Researcher: The target is a DNA-binding transcriptional regulator of the MarR family: MNAQRSVELTHDELVRETLLALRSLTDSLDRMHGVLKDAMGMNGTDLAALRMMVIREERGESVSPHDVARHLHISTASTTKLLDRLTTAGFVERHLHPHDRRARVVVLTKSLRQTFGQHFGTRMSPIREVVEQYDDRELGIIERFLSELSERIEGVE

The starting design is a 63-residue minibinder: DDDDEEEDFFRFFLLTVLAEESEELRRDPEFRRRLEEYERRTSPRTRREALIYAALFLVFFGA

Predicted complex (target, then binder):
Amino acid sequence: MNAQRSVELTHDELVRETLLALRSLTDSLDRMHGVLKDAMGMNGTDLAALRMMVIREERGESVSPHDVARHLHISTASTTKLLDRLTTAGFVERHLHPHDRRARVVVLTKSLRQTFGQHFGTRMSPIREVVEQYDDRELGIIERFLSELSERIEGVE
Amino acid sequence: DDDDEEEDFFRFFLLTVLAEESEELRRDPEFRRRLEEYERRTSPRTRREALIYAALFLVFFGA
């Protein structure tokens, strides 16, 4: 008598459950992306602007509003609205150029770290904790599964 | 002090995200020098933490 038959999932059932879990994870990731955008008050263009500013700051380069408009391919009016949003959010400041009073310089603020910690950091901590519950062998299997599946999906025309 | 360490953590986190997103930046000698500089200034535990949060950022904000 094989009592295990009554309580164990079959391989086909486990395959099905795994695929449905992938569907559920995708839906959850999409919702969290929306939550983060709303919480930080930023759209994709705002993030692209911040990324560009970080890169130029690390290169020792100044940023003007014209640089932002050109990089993002948006109008002067849209650039002003974007910079107003980033200023209100505490991510940037705008100053007069020290050698050209018709020019403005946009700089990242020191409070940028605190704002990201407040909204991004606090929401990521529980997610990180779930991943960290698994041991090295389990994480190795999970990572391999996700990588192989992604590669096969990308290989399908 | 603690604020300087937190700023170094944050900068290492940001530069890591940018390096993952851009092959051009990974090749830029000045960018690489800055990344290595922050890497040296942060403890191994702090670097591991920053790498984990960089991965999480890429999951939700990566292109």

How do they meet?

Modeller: All structures and binding changes here are computed predictions, unconfirmed by measurement. The site is helical. Phe57, Phe60 and Phe61, in and just after the binder's fourth helix, cover a hydrophobic patch that includes target Leu29, Met32, Leu36, Phe120 and Met124. The binder's first helix lays Phe10 against target Leu112 and Phe116, and Leu18 against target Val54 and Ile55. Salt bridges reach target Arg51, Glu57, Glu58, Arg59, Arg113 and Arg128.

Researcher: What does Y53H do in the binder's fourth helix?

Modeller: Predicted affinity falls. Tyrosine rests against target Phe120, Met124 and Arg128, whereas histidine only grazes Phe120 and Arg128. The smaller, more polar ring probably fills this space less well.

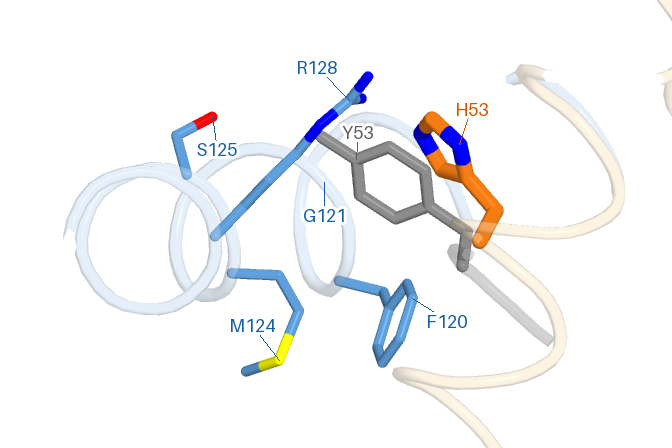
Y53H near target Phe120, Met124 and Arg128, with the old side chain gray, the new one orange and target residues blue. In every panel, a dashed line is a polar contact in that particular model; a bond that most other predictions lack is treated as absent in the text.

Researcher: And E21I, in the first helix?

Modeller: Predicted affinity is about the same, so the starting design stays. A salt bridge to target Arg51 gives way to nonpolar contact with that arginine, which may roughly compensate.

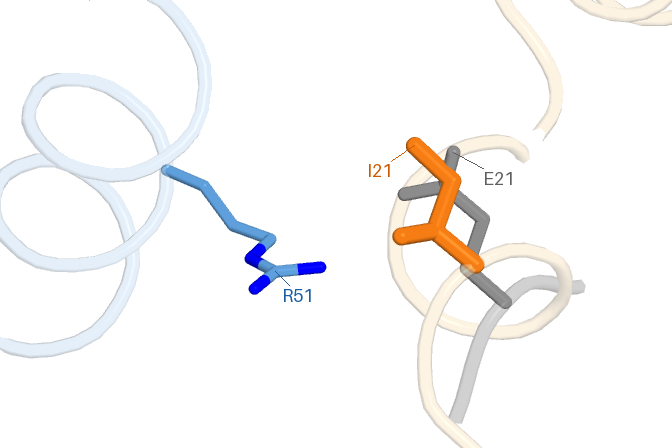
E21I beside target Arg51.

Researcher: What about E30I in the third helix with F60N in the fourth?

Modeller: That is a predicted gain, and this mutant becomes the best design so far. Binder Glu30 has no stable partner, but isoleucine lies against target Arg59. Asparagine keeps the backbone hydrogen bond to target His33 and contact with Leu36, giving up Leu29, Met32, Met124 and Ile127. Binder Tyr38 also gains a hydrogen bond to target Glu58. Neither mutation can be credited alone.

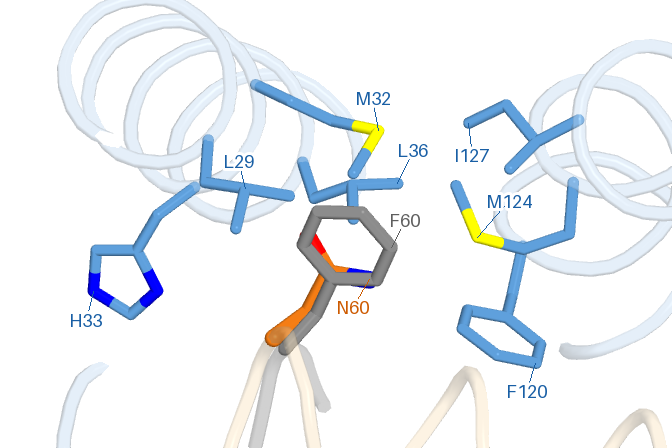
F60N among target Leu29, Met32, His33, Leu36 and Met124.

Researcher: On that background, how do R11M, L56K and F61V fare?

Modeller: Predicted affinity falls sharply, and the mutant cannot be placed reliably on the target. The mutations remove binder Arg11's salt bridges to target Glu57 and Glu58, put a charge where leucine meets target Met124, and shrink a ring that touches target Leu36 and Leu47. Any of these could contribute.

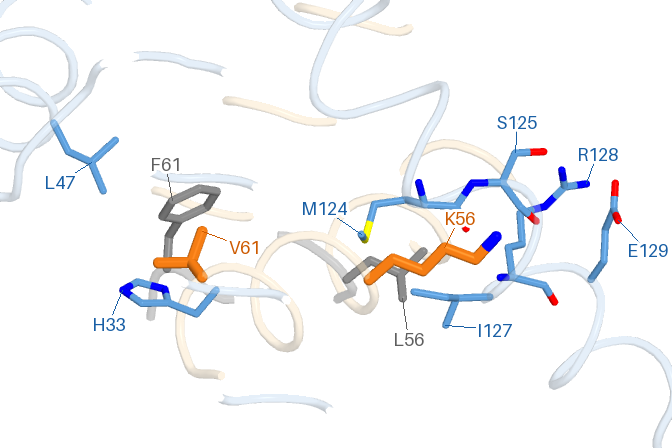
L56K and F61V laid onto the earlier design's pose, near target His33, Leu47 and Met124.

Researcher: What of D3E, E49P and F61Y?

Modeller: This is expected to be a much weaker binder, with no dependable bound arrangement. Beforehand, binder Asp3 pairs with target Arg113, and binder Glu49 with target Arg128. Proline removes the latter charge and may distort the fourth helix, while tyrosine brings a hydroxyl to a largely nonpolar patch. Their effects cannot be separated.

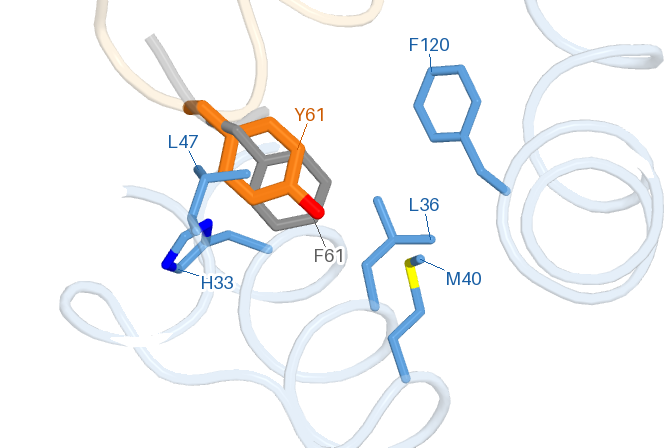
F61Y laid onto the earlier design's pose, near target His33, Leu36, Leu47 and Phe120.

Researcher: And E6Q in the first helix?

Modeller: Predicted affinity is essentially unchanged, and the mutation is not kept. Glutamine still lies along target Arg113, with a hydrogen bond replacing the salt bridge, so this charge seems dispensable.

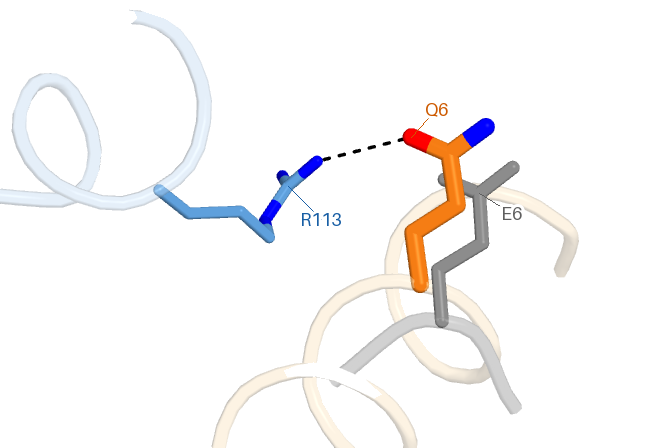
E6Q beside target Arg113.

Researcher: What happens with E7Y, F57Y and F61T?

Modeller: There is a predicted loss. Binder Tyr7 only brushes target Arg113, where glutamate forms a salt bridge. Binder Tyr57 keeps target Phe116 and Phe120 but trades Leu47 for Leu36. Threonine makes a backbone hydrogen bond to target His33, yet loses the ring's packing against His33, Leu36, Leu47 and Phe120. Both the lost bridge and the lost packing may matter.

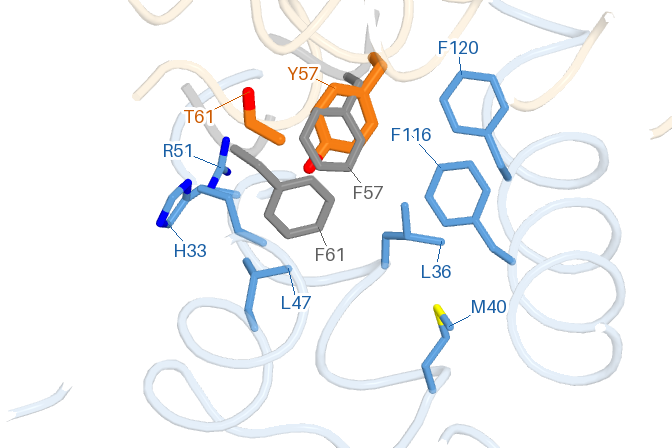
F57Y and F61T near target His33, Leu36, Leu47, Phe116 and Phe120.

Researcher: How about D3W, R11Y and Y53Q?

Modeller: Predicted affinity drops steeply, and no trustworthy complex emerges. The original side chains bridge to target Arg113, Glu57 and Glu58 and rest against Met124 and Arg128. This mutant alone cannot show which replacement matters most.

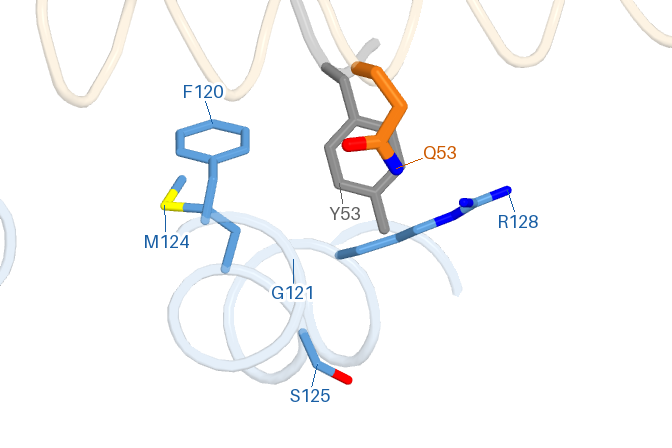
Y53Q near target Phe120, Met124 and Arg128.

Researcher: And D3N with F57Y?

Modeller: The pair is expected to make a weaker binder. Asparagine reduces the salt bridge with target Arg113 to a hydrogen bond. Tyrosine retains target Phe116 and Phe120 but again loses Leu47. Its hydroxyl may suit that nonpolar surface poorly, though neither mutant isolates F57Y.

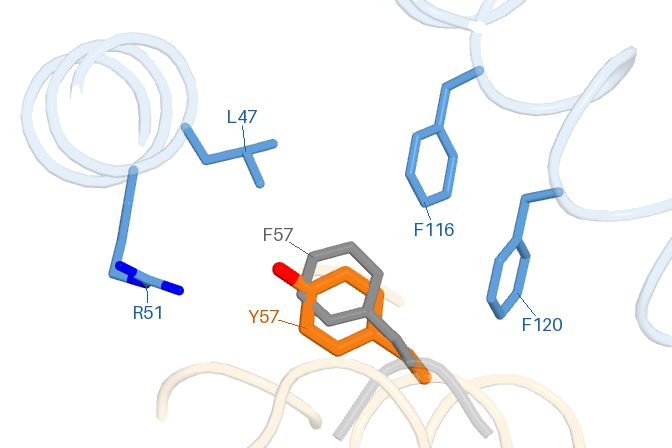
F57Y near target Leu47, Phe116 and Phe120.

Researcher: What does R11Y do by itself?

Modeller: It brings a large predicted loss, leaving the binder's placement uncertain. Tyrosine cannot replace this first-helix arginine's salt bridges to target Glu57 and Glu58, so the positive charge appears important. Losing Arg11 could also explain both earlier triple mutants that replace it.

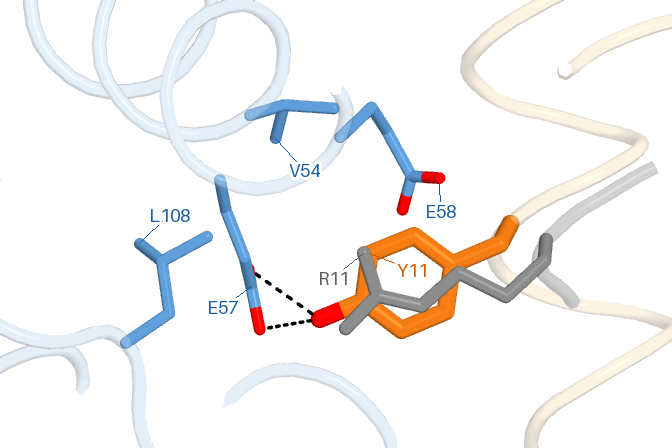
R11Y near target Val54, Glu57 and Glu58.

Researcher: And Y38Q, in the third helix?

Modeller: Predicted affinity falls a long way. Tyrosine hydrogen-bonds to target Glu58, while glutamine finds no lasting contact, perhaps because it is too short. Binder Phe10 also loses contact with target Leu112 and Phe116.

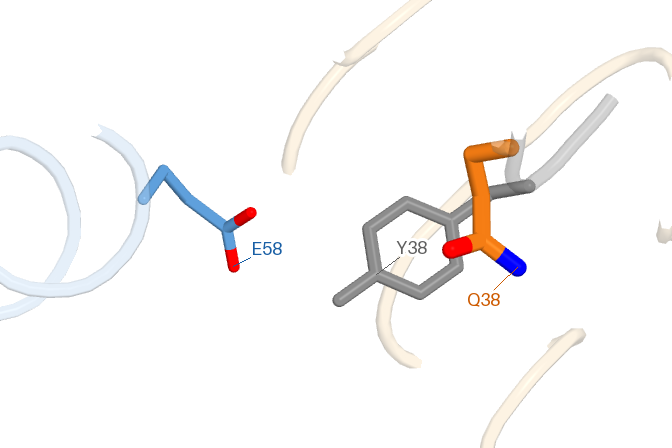
Y38Q near target Glu58.

Researcher: What about E6W, F10E and I52E?

Modeller: A far weaker binder is expected, and its docking is unresolved. Tryptophan removes a salt bridge to target Arg113. Glutamates replace the ring lying on target Leu112, Arg113 and Phe116, and the isoleucine against target Arg128. Putting charge at packing positions is a plausible cause, but no single mutation can be blamed.

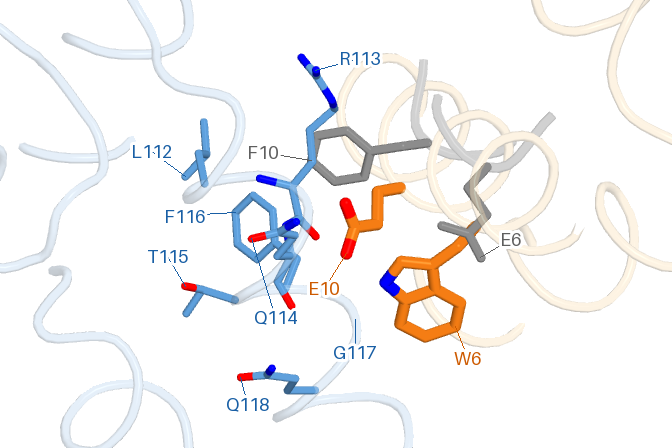
F10E and E6W near target Leu112, Arg113 and Phe116.

Researcher: How does N60L fare?

Modeller: Predicted affinity rises, making this the best design so far. Asparagine's contacts with target His33 and Leu36 give way to leucine's with Leu29, Met32 and Met124. A nonpolar, helix-friendly side chain probably suits this patch better. Binder Asp3 also gains a salt bridge to target Lys110.

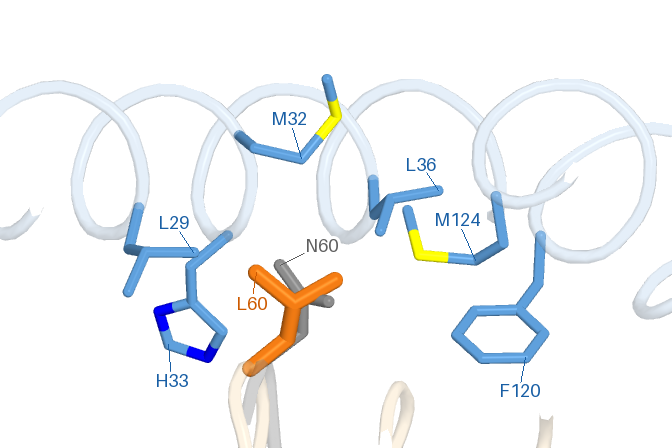
N60L among target Leu29, Met32, His33, Leu36 and Met124.

Researcher: With that leucine in place, what does E21W do?

Modeller: It gives a predicted loss. Tryptophan lies against target Arg51 and Ile55 but gives up the Arg51 salt bridge, and binder Asp3 loses its bridges too. Since isoleucine is tolerated here, the ring's bulk is a likelier cause than the missing charge alone.

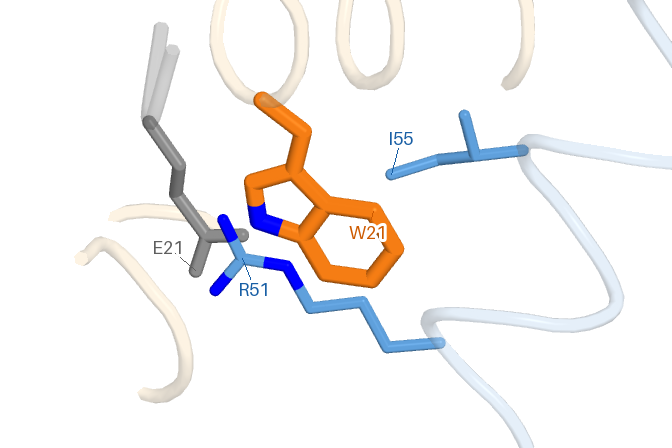
E21W beside target Arg51 and Ile55.

Researcher: And I30E with Y38W?

Modeller: Predicted affinity falls greatly. Glutamate loses isoleucine's contact with target Arg59. Tryptophan scarcely meets target Glu58, which tyrosine both leans on and hydrogen-bonds to. An aromatic ring alone may be insufficient, though the paired mutation clouds that reading.

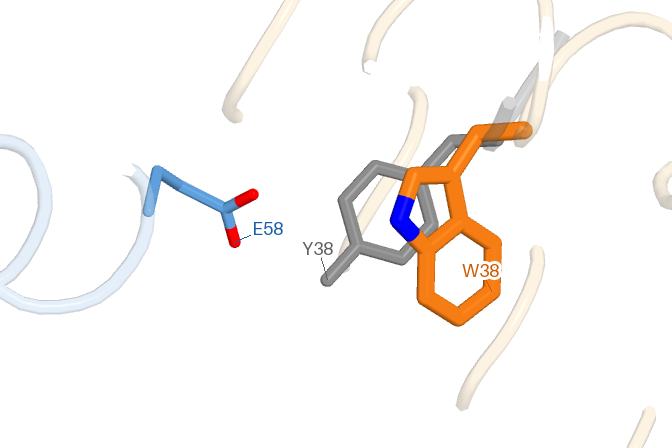
Y38W near target Glu58.

Researcher: What about Y38K alone?

Modeller: The predicted loss is large. Despite its complementary charge, lysine makes no persistent contact with target Glu58, and binder Ile30 loses target Arg59. As with glutamine, this suggests that tyrosine's rigid ring and well-placed hydroxyl are what count.

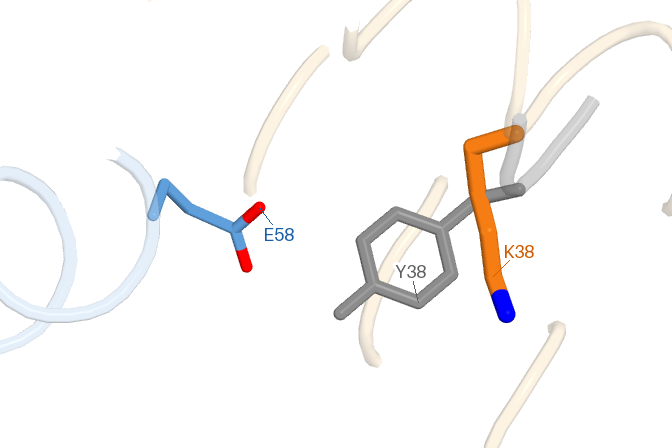
Y38K near target Glu58.

Researcher: And I30R with Y38A?

Modeller: This mutant is expected to be a much weaker binder. Arginine puts a positive charge near target Arg59 in place of nonpolar contact, and alanine loses target Glu58. Repulsion may contribute, but the single mutants suggest that removing binder Tyr38 could suffice.

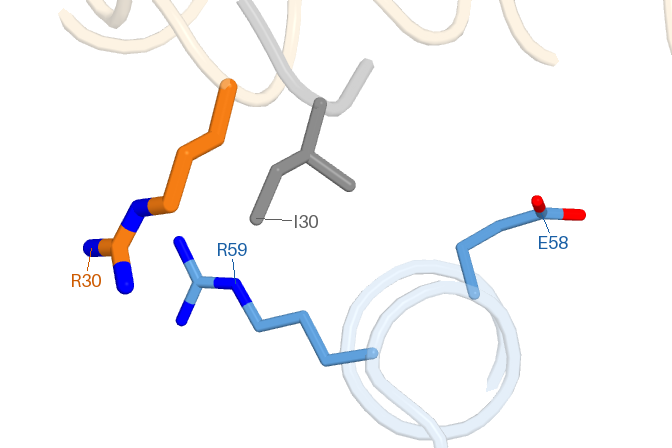
I30R near target Glu58 and Arg59.

Researcher: What do F31I, V59I and G62P do?

Modeller: Predicted affinity rises, and all three are kept. In the binder's third helix, Ile31 lightly brushes target Ile55, Glu58 and Arg59, where phenylalanine has no stable contact. In the fourth, Ile59 touches target Leu29, as valine does. Neither glycine nor proline at loop position 62 holds a target contact. Binder Ile52 gains target Glu132, but the contacts do not clearly explain the gain.

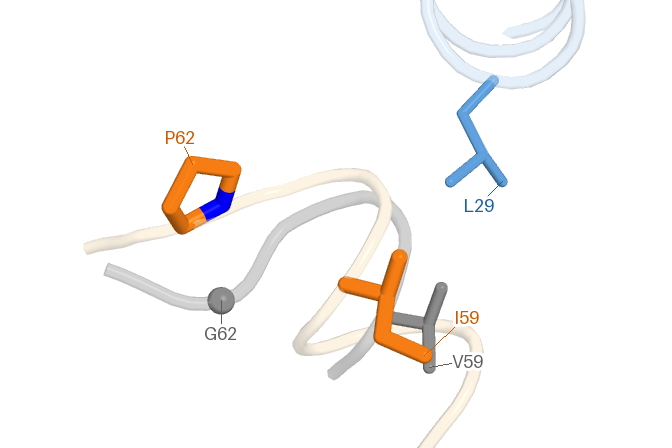
V59I and G62P with target Leu29.

Researcher: Which design is best overall?

Modeller: That one, carrying E30I, F31I, V59I, F60L and G62P relative to the start. It is expected to be a far stronger binder than the starting design, and its interface is modelled with confidence.

Its sequence is: DDDDEEEDFFRFFLLTVLAEESEELRRDPIIRRRLEEYERRTSPRTRREALIYAALFLILFPA

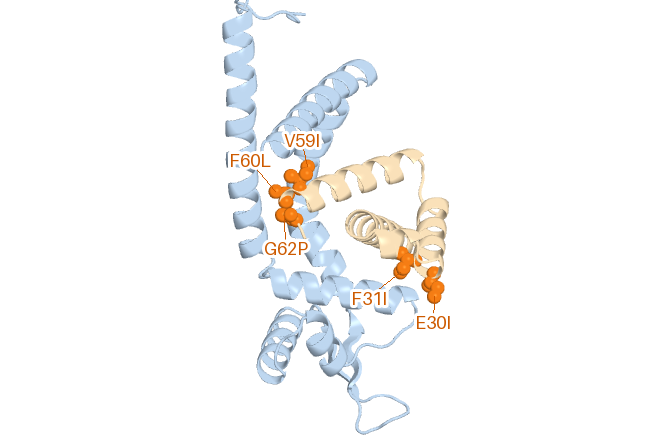
The final complex, with the target pale blue, the binder pale orange and side chains that differ from the start as orange spheres.

Researcher: What does this target want from a binder?

Modeller: The predictions most clearly favor binder Arg11, pairing with target Glu57 and Glu58, and binder Tyr38, hydrogen-bonding to that same Glu58. On the hydrophobic patch, they prefer leucine to asparagine at binder position 60 and tyrosine to histidine at 53. They also support keeping binder Phe10, Ile30, Ile52, Leu56, Phe57 and Phe61 nonpolar, although that evidence comes from combined mutations.

Acidic side chains complement the target's arginines, but binder position 6 tolerates glutamine and 21 tolerates isoleucine. The predictions argue against replacing binder Arg11 or Tyr38, against tryptophan at 21 and, less certainly, against adding charges or hydroxyls at the nonpolar packing positions.